Q: A tryptophan sits on one strand of the target, a MoaD/ThiS family protein from the TACK group. The binder is a nanobody.

The target's sequence is: MSRWGSMKIKVFNPLSEKLGFKEKEVHLVAPIKVKDIEVLSEVRLEDYLISKNKREIITSEAEVSEQDEIWILPIVDGG

The starting binder is: DVQLQASGGGSVQAGGSLRLSCVASQNTEDLDFMGWYRQVPGSQRERVALIIGELTYLAGSVEGRFTISRDNAKNSIYLQMNNLKPEDSAVYYCRADGDGSYWGQGTQVTVSS

The two are predicted to dock like this:
């Protein structure tokens, strides 16, 4: 059932401009740590606040699974 | 587009308190998040506090002294700043994100020793 399961990642300016997306679906077959998600591999996640499902703040070591929604929230605005 | 009106800045002696207010032109429940940033000349704006749905976050430098809250009936968020220190002096900006990123006009906070 992995092709029906996906997690969502939302990023905000200025990170969204650097990465080239605001939202991305990531298909998972098993839980994965936030730090291991490939589309975030170039991001120093310790520089950001990470929200899971708008209900809790997690670290990059936390596991996420299909159907989770992860927001990478800005700490600093360079603009 | 979201219009944001910040107010409540001023001058205060160290140890004093101020309360900042930010009124949004649309329902705050429709926004992804809102928050307060601050900036001293020559530096980037730094996040002081965020509110995301029912979650709140405060930067470590202000935790225990500042509180962020929301009143959805007034489309407003607030930053209660207690035990102010000279290093809290800055221009404070309200931010909201939804279909884009929006900033209010700054409000100056000046804390003298």
């Amino acid at each position: 059932m992995s092709r029906w399961g996906s997690m969502k990642i939302k990023v905000f300016n200025p990170l969204s401009e650097k990465l080239g997306f605001k939202e991305k679906e990531v298909h998972l077959v098993a839980p994965i740590k936030v730090k291991d998600i490939e589309v975030l591999s170039e991001v120093r996640l310790e520089d950001y606040l990470i929200s899971k499902n708008k209900r809790e703040i997690i670290t990059s070591e936390a596991e996420v699974s299909e159907q989770d929604e992860i927001w990478i929230l800005p700490i600093v605005d360079g603009g | 587009d979201v219009q944001l009106q910040a107010s409540g800045g001023g001058s205060v002696q160290a140890g004093g308190s101020l309360r900042l207010s930010c009124v949004a032109s649309q329902n705050t429940e429709d926004l992804d998040f809102m928050g307060w940033y601050r900036q001293v000349p020559g530096s980037q704006r730094e996040r002081v506090a965020l509110i995301i749905g029912e979650l709140t976050y405060l930067a470590g430098s202000v935790e225990g002294r500042f509180t962020i809250s929301r009143d959805n009936a007034k489309n407003s968020i607030y930053l209660q700043m207690n035990n102010l220190k000279p290093e809290d002096s800055a221009v404070y900006y309200c931010r909201a994100d939804g279909d884009g990123s929006y900033w209010g006009q700054g409000t100056q906070v000046t804390v003298s020793s």

What surrounds that tryptophan?

A: The target's Trp71 shares a hydrophobic patch with Phe12, Leu73 and Pro74. The site also takes in Lys10, a stretch from Lys54 to Ile57, and a tail carrying Asp77. Numbering is sequential along each chain, with no antibody scheme. Every structure and binding outcome here is a computational prediction, not a measurement.

Q: Tighter or looser predicted binding after Asp99Gly in the binder?

A: Neither, really. In CDR3, Asp99 has a backbone hydrogen bond with the target's Lys22, which glycine only grazes. That bond seems dispensable. The starting design remains the incumbent, the best so far.

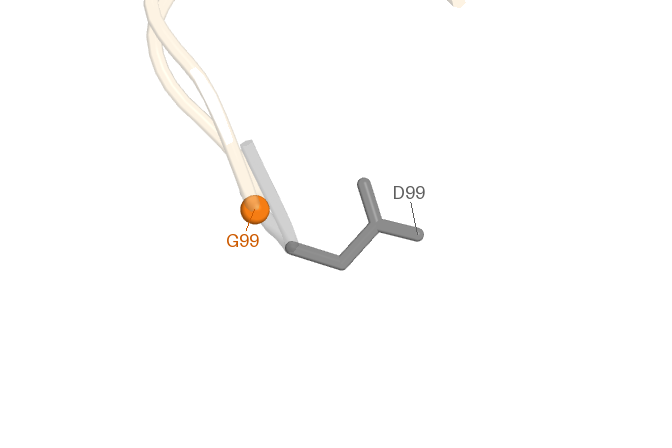
Asp99Gly, with no target residue near enough to draw; close-ups show old side chains in gray, new ones in orange and target residues in blue. Here and below, any dashes link polar atoms that lie close in one sampled model; the text follows the consensus of the predictions, so the two can differ.

Q: Is Asp32Glu/Leu55Val predicted to give the target a stronger partner than the incumbent?

A: No, a weaker one. In CDR1, Asp32 forms a salt bridge with the target's Lys10 and rests against Phe12 and Trp71. In CDR2, Leu55 lies along the target's Lys54 to Ile57. The variant has no reliable pose, so neither replacement can be singled out.

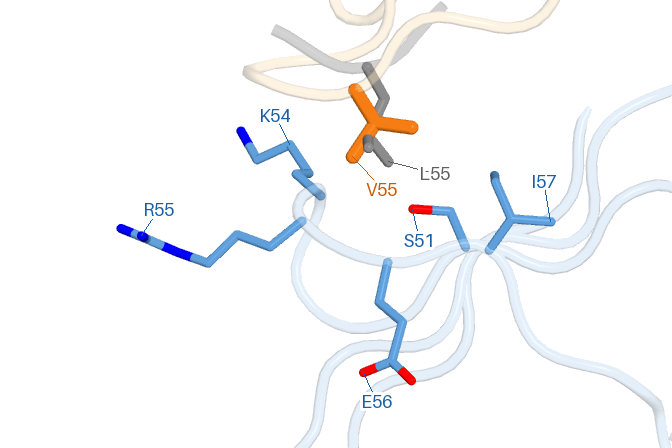
Leu55Val beside the target's Ser51, Lys54, Arg55, Glu56 and Ile57.

Q: I only want variants predicted to improve binding. Does Phe33Ser/Arg95Tyr qualify?

A: It doesn't; predicted binding drops sharply. Phe33 in CDR1 covers the target's Phe12, Leu73 and Pro74, while Arg95 in CDR3 hydrogen-bonds to the backbone of the target's Asn13. No dependable pose emerges. Losing the ring's hydrophobic cover could be costly, but the two replacements are confounded.

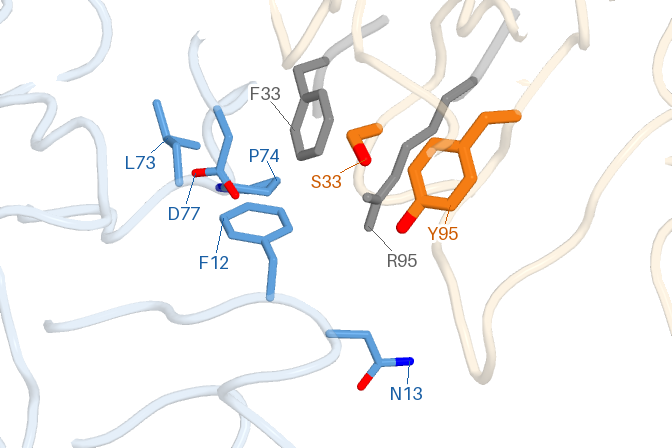
Phe33Ser/Arg95Tyr with the target's Phe12, Asn13, Leu73, Pro74 and Asp77.

Q: Does predicted binding get worse or better with Leu50Phe/Leu55Asn?

A: Worse, most likely. Leu50 in CDR2 only brushes the target's Leu49, Leu73 and Pro74. Phenylalanine might crowd that space, or polar asparagine might replace Leu55's packing poorly. With the pose uncertain, both are guesses.

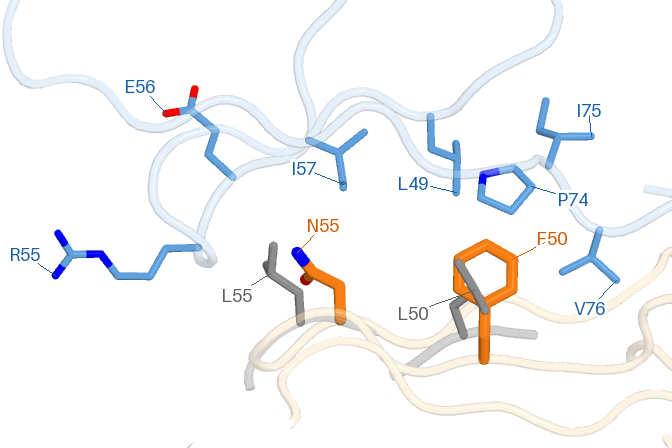
Leu50Phe/Leu55Asn with the target's Leu49, Arg55, Glu56, Ile57, Pro74, Ile75 and Val76.

Q: Does Tyr57Trp strengthen the binder's modelled hold?

A: No, it stays roughly where it was. Either ring at this CDR2 position leans on the target's Leu49, so the larger one finds no new partner.

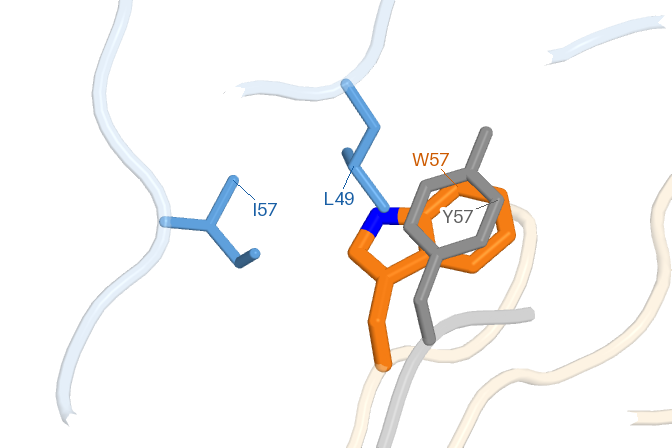
Tyr57Trp next to the target's Leu49 and Ile57.

Q: Does Asp32Val represent an improvement in predicted binding?

A: No, a regression. Valine still touches the target's Phe12 and Trp71 but cannot pair with Lys10. The binder's framework Arg47 also loses its backbone hydrogen bond with the target's Ile75. Both losses may contribute.

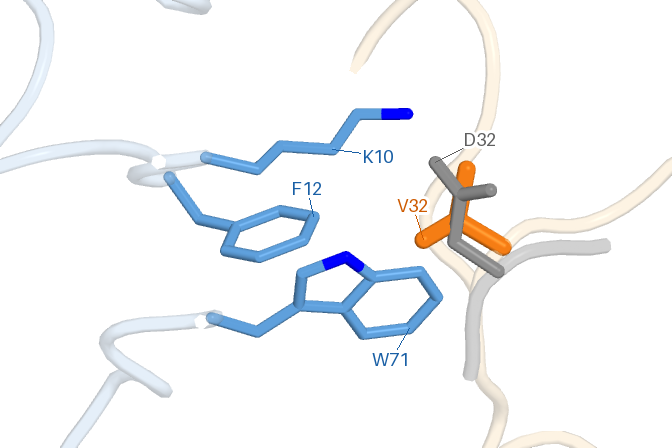
Asp32Val with the target's Lys10, Phe12 and Trp71.

Q: Tighter or looser in the predictions after Leu50Met?

A: Neither. Flexible methionine turns leucine's glancing contacts into packing against the target's Leu73, and the binder's Ile52 reaches the target's Lys54. The added contact brings no evident benefit, and Leu50 stays.

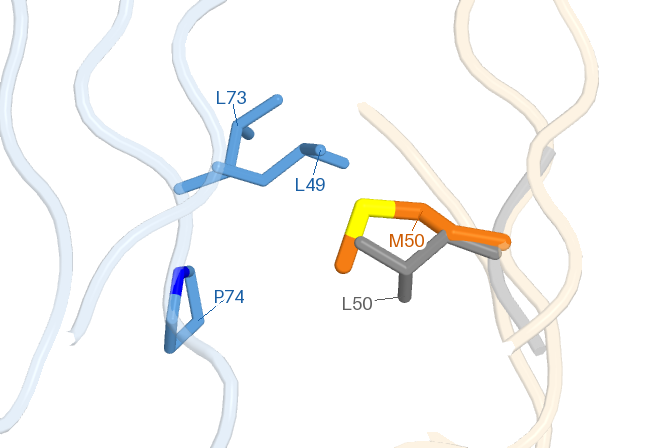
Leu50Met with the target's Leu49, Leu73 and Pro74.

Q: Could you check whether Ile52Leu makes a stronger predicted partner?

A: It makes an equivalent one. Both isomers sit in CDR2 against the target's Trp71 and Leu73, which suggests that the branching matters little here.

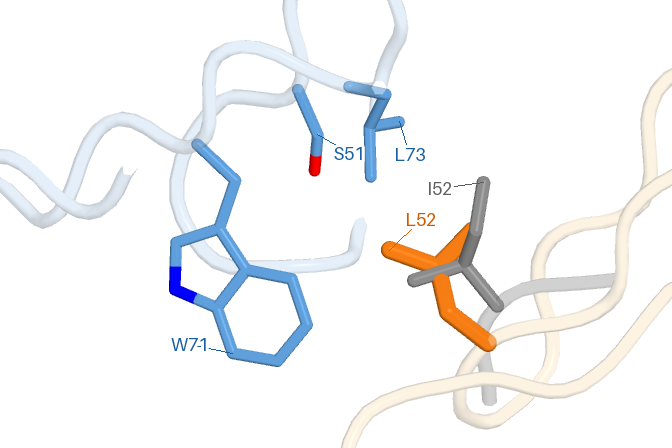
Ile52Leu with the target's Ser51, Trp71 and Leu73.

Q: If I can only afford predicted gains, does Ile52Val qualify?

A: It doesn't; predicted binding is flat. Though smaller, valine still meets the target's Trp71 and Leu73, and adds Lys54. A modest aliphatic side chain appears sufficient.

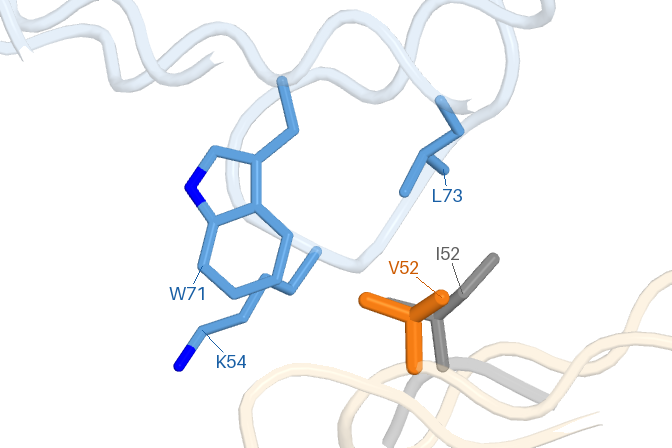
Ile52Val with the target's Lys54, Trp71 and Leu73.

Q: Is binding expected to get worse or better with Asp32Gly/Phe33Leu?

A: Most likely neither. Glycine gives up the salt bridge and only skims the target's Trp71, while leucine contacts Phe12, Trp71 and Pro74. The pose shifts: the binder's Arg47 trades the target's Ile75 for Pro74 and Val76, its Leu50 reaches Val76 too, and its Arg95 lets go of the target's Asn13. The new packing may offset the losses, so the salt bridge is not indispensable in every pose.

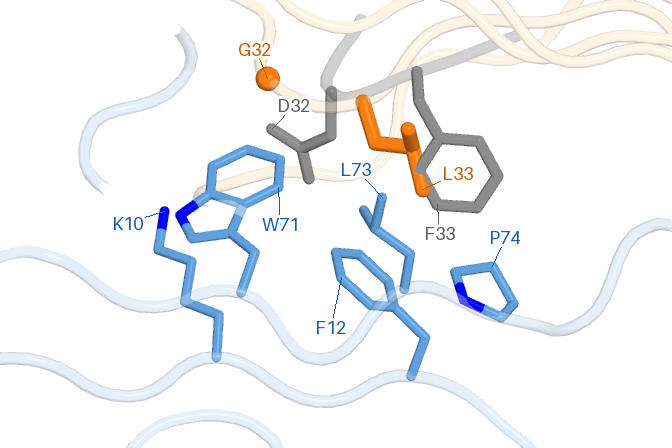
Asp32Gly/Phe33Leu with the target's Lys10, Phe12, Trp71, Leu73 and Pro74.

Q: Does Phe33Arg strengthen the predicted grip?

A: No, it gets much weaker, and no trustworthy pose remains. This replacement comes alone, so position 33 is responsible. The target's patch around Phe12, Leu73 and Pro74 presumably accommodates a charge far less readily than a hydrophobic ring.

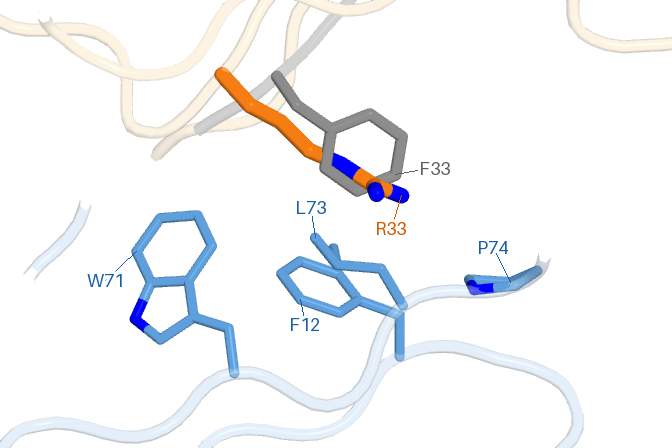
Phe33Arg with the target's Phe12, Trp71, Leu73 and Pro74.

Q: Does Arg95Ser/Asp97Arg represent a predicted improvement?

A: Yes, and it becomes the incumbent. Ser95 makes no lasting contact, giving up the bond to the target's Asn13, and Arg97 lies against the target's Phe12 as aspartate did. The binder's Ile52 gains the target's Lys54, but the backbone bonds to the target's Ile75 and Lys22 vanish. These contacts don't explain the gain.

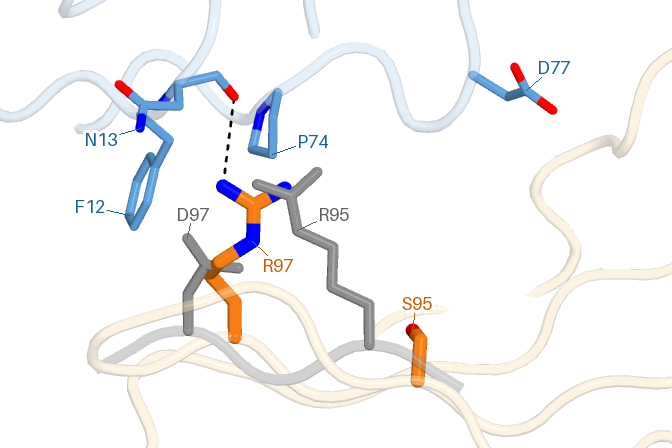
Arg95Ser/Asp97Arg with the target's Phe12, Asn13, Pro74 and Asp77.

Q: Tighter or looser modelled binding after Tyr57Asn?

A: Tighter, so it is carried forward. Tyrosine touches the target's Leu49 and Ile57 in the incumbent, and asparagine keeps only Leu49. The gains are in the binder's framework. Tyr37 now hydrogen-bonds to the backbone of the target's Pro74, as Arg47 stops doing so. The binder's Arg45 pairs backbone to backbone with the target's Asp77 and packs against Gly79. A smaller side chain may let the framework settle against the tail.

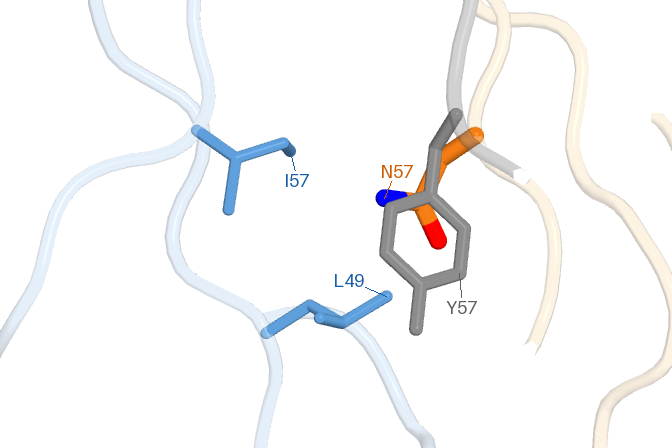
Tyr57Asn next to the target's Leu49 and Ile57.

Q: On this incumbent, is Asp32Glu/Leu55Val expected to make a stronger partner?

A: No, a far weaker one. Glu32 preserves the salt bridge to the target's Lys10 and the packing on Phe12 and Trp71. Val55 keeps the target's Arg55 and Ile57 but loses Lys54 and Glu56. That points toward valine's shorter reach, though neither replacement is tested alone.

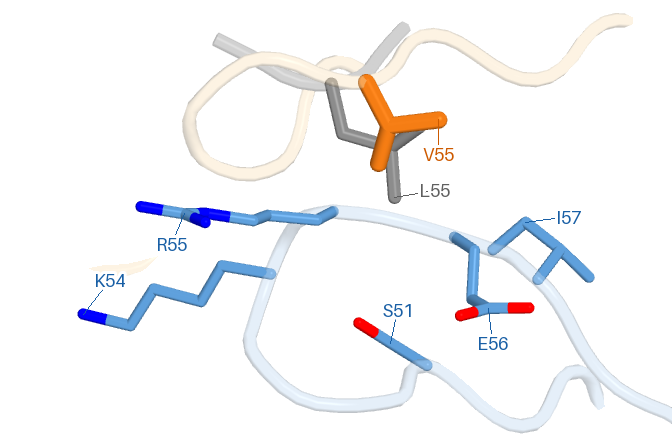
Leu55Val beside the target's Ser51, Lys54, Arg55, Glu56 and Ile57.

Q: Does Phe33Glu/Arg97Tyr qualify as a predicted gain?

A: It doesn't; predicted binding falls steeply, with no credible pose. In the incumbent, Phe33 covers the target's Phe12, Trp71, Leu73 and Pro74. Arg97, besides touching Phe12, now bonds to the backbone of the target's Asn13 and forms a salt bridge with Asp77. Putting a carboxylate on the hydrophobic patch and removing that bridge could both hurt.

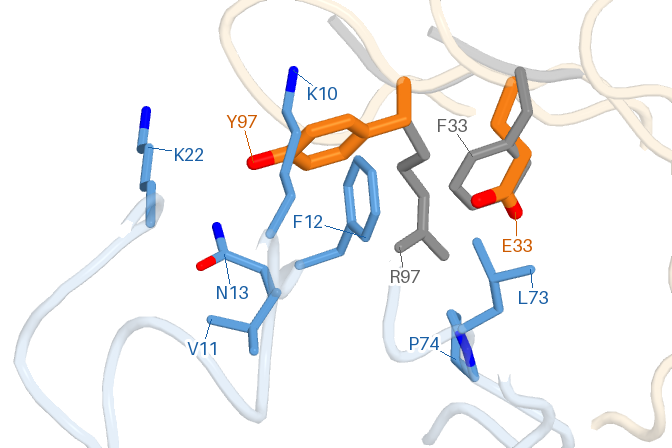
Phe33Glu/Arg97Tyr laid onto the earlier design's pose, with the target's Lys10, Val11, Phe12, Asn13, Lys22, Leu73 and Pro74.

Q: Does predicted binding get worse or better with Ser95Arg/Arg97Glu?

A: Better, most likely, and both replacements are kept. The restored Arg95 takes over the bonds to the target's Asn13 and Asp77 and adds packing on Pro74. Glu97 stays against the target's Phe12, while the binder's Phe33 loses the target's Trp71. Arginine may be better placed at 95 in this setting, but the credit belongs to the pair.

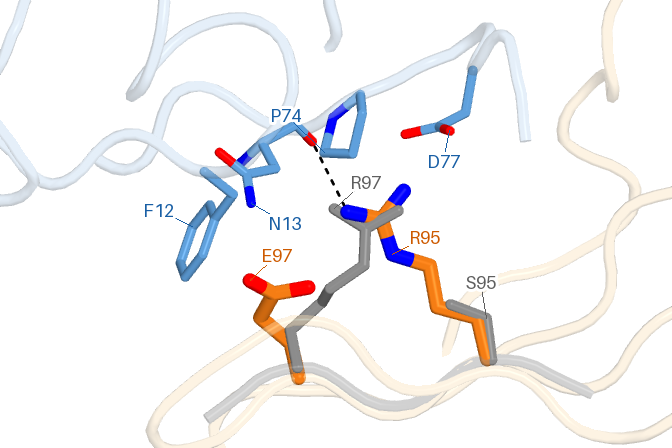
Ser95Arg/Arg97Glu with the target's Phe12, Asn13, Pro74 and Asp77.

Q: Which design is best overall?

A: This newest incumbent, which differs from the start only by Tyr57Asn/Asp97Glu. It is predicted to bind far better, with a confidently modelled interface.

Its sequence is: DVQLQASGGGSVQAGGSLRLSCVASQNTEDLDFMGWYRQVPGSQRERVALIIGELTNLAGSVEGRFTISRDNAKNSIYLQMNNLKPEDSAVYYCRAEGDGSYWGQGTQVTVSS

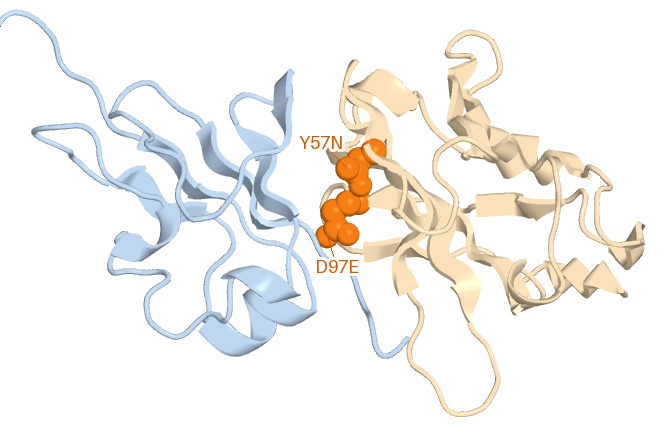
The whole final complex, with the target pale blue, the binder pale orange and side chains that differ from the start as orange spheres.

Q: What does this target want from a binder?

A: The predictions favor hydrophobic cover for the target's Phe12, Trp71, Leu73 and Pro74. That means phenylalanine at binder position 33, with leucine tolerated alongside Gly32, and isoleucine, leucine or valine at 52. They favor keeping Asp32 opposite the target's Lys10, and Leu55 along the target's Lys54 to Ile57.

They also favor small, polar Asn57 over an aromatic ring, with the binder's Tyr37, Arg45 and Arg47 bonding to the backbone of the target's tail. A CDR3 arginine reaching the target's Asn13 and Asp77 fares best as Arg95 paired with Glu97.

Extra bulk at binder position 57 and methionine at 50 bring no predicted gain. Avoid arginine at 33 and valine at 32, and be wary of other polar residues at 33 or shorter ones at 55, which appear only in paired replacements that weaken predicted binding.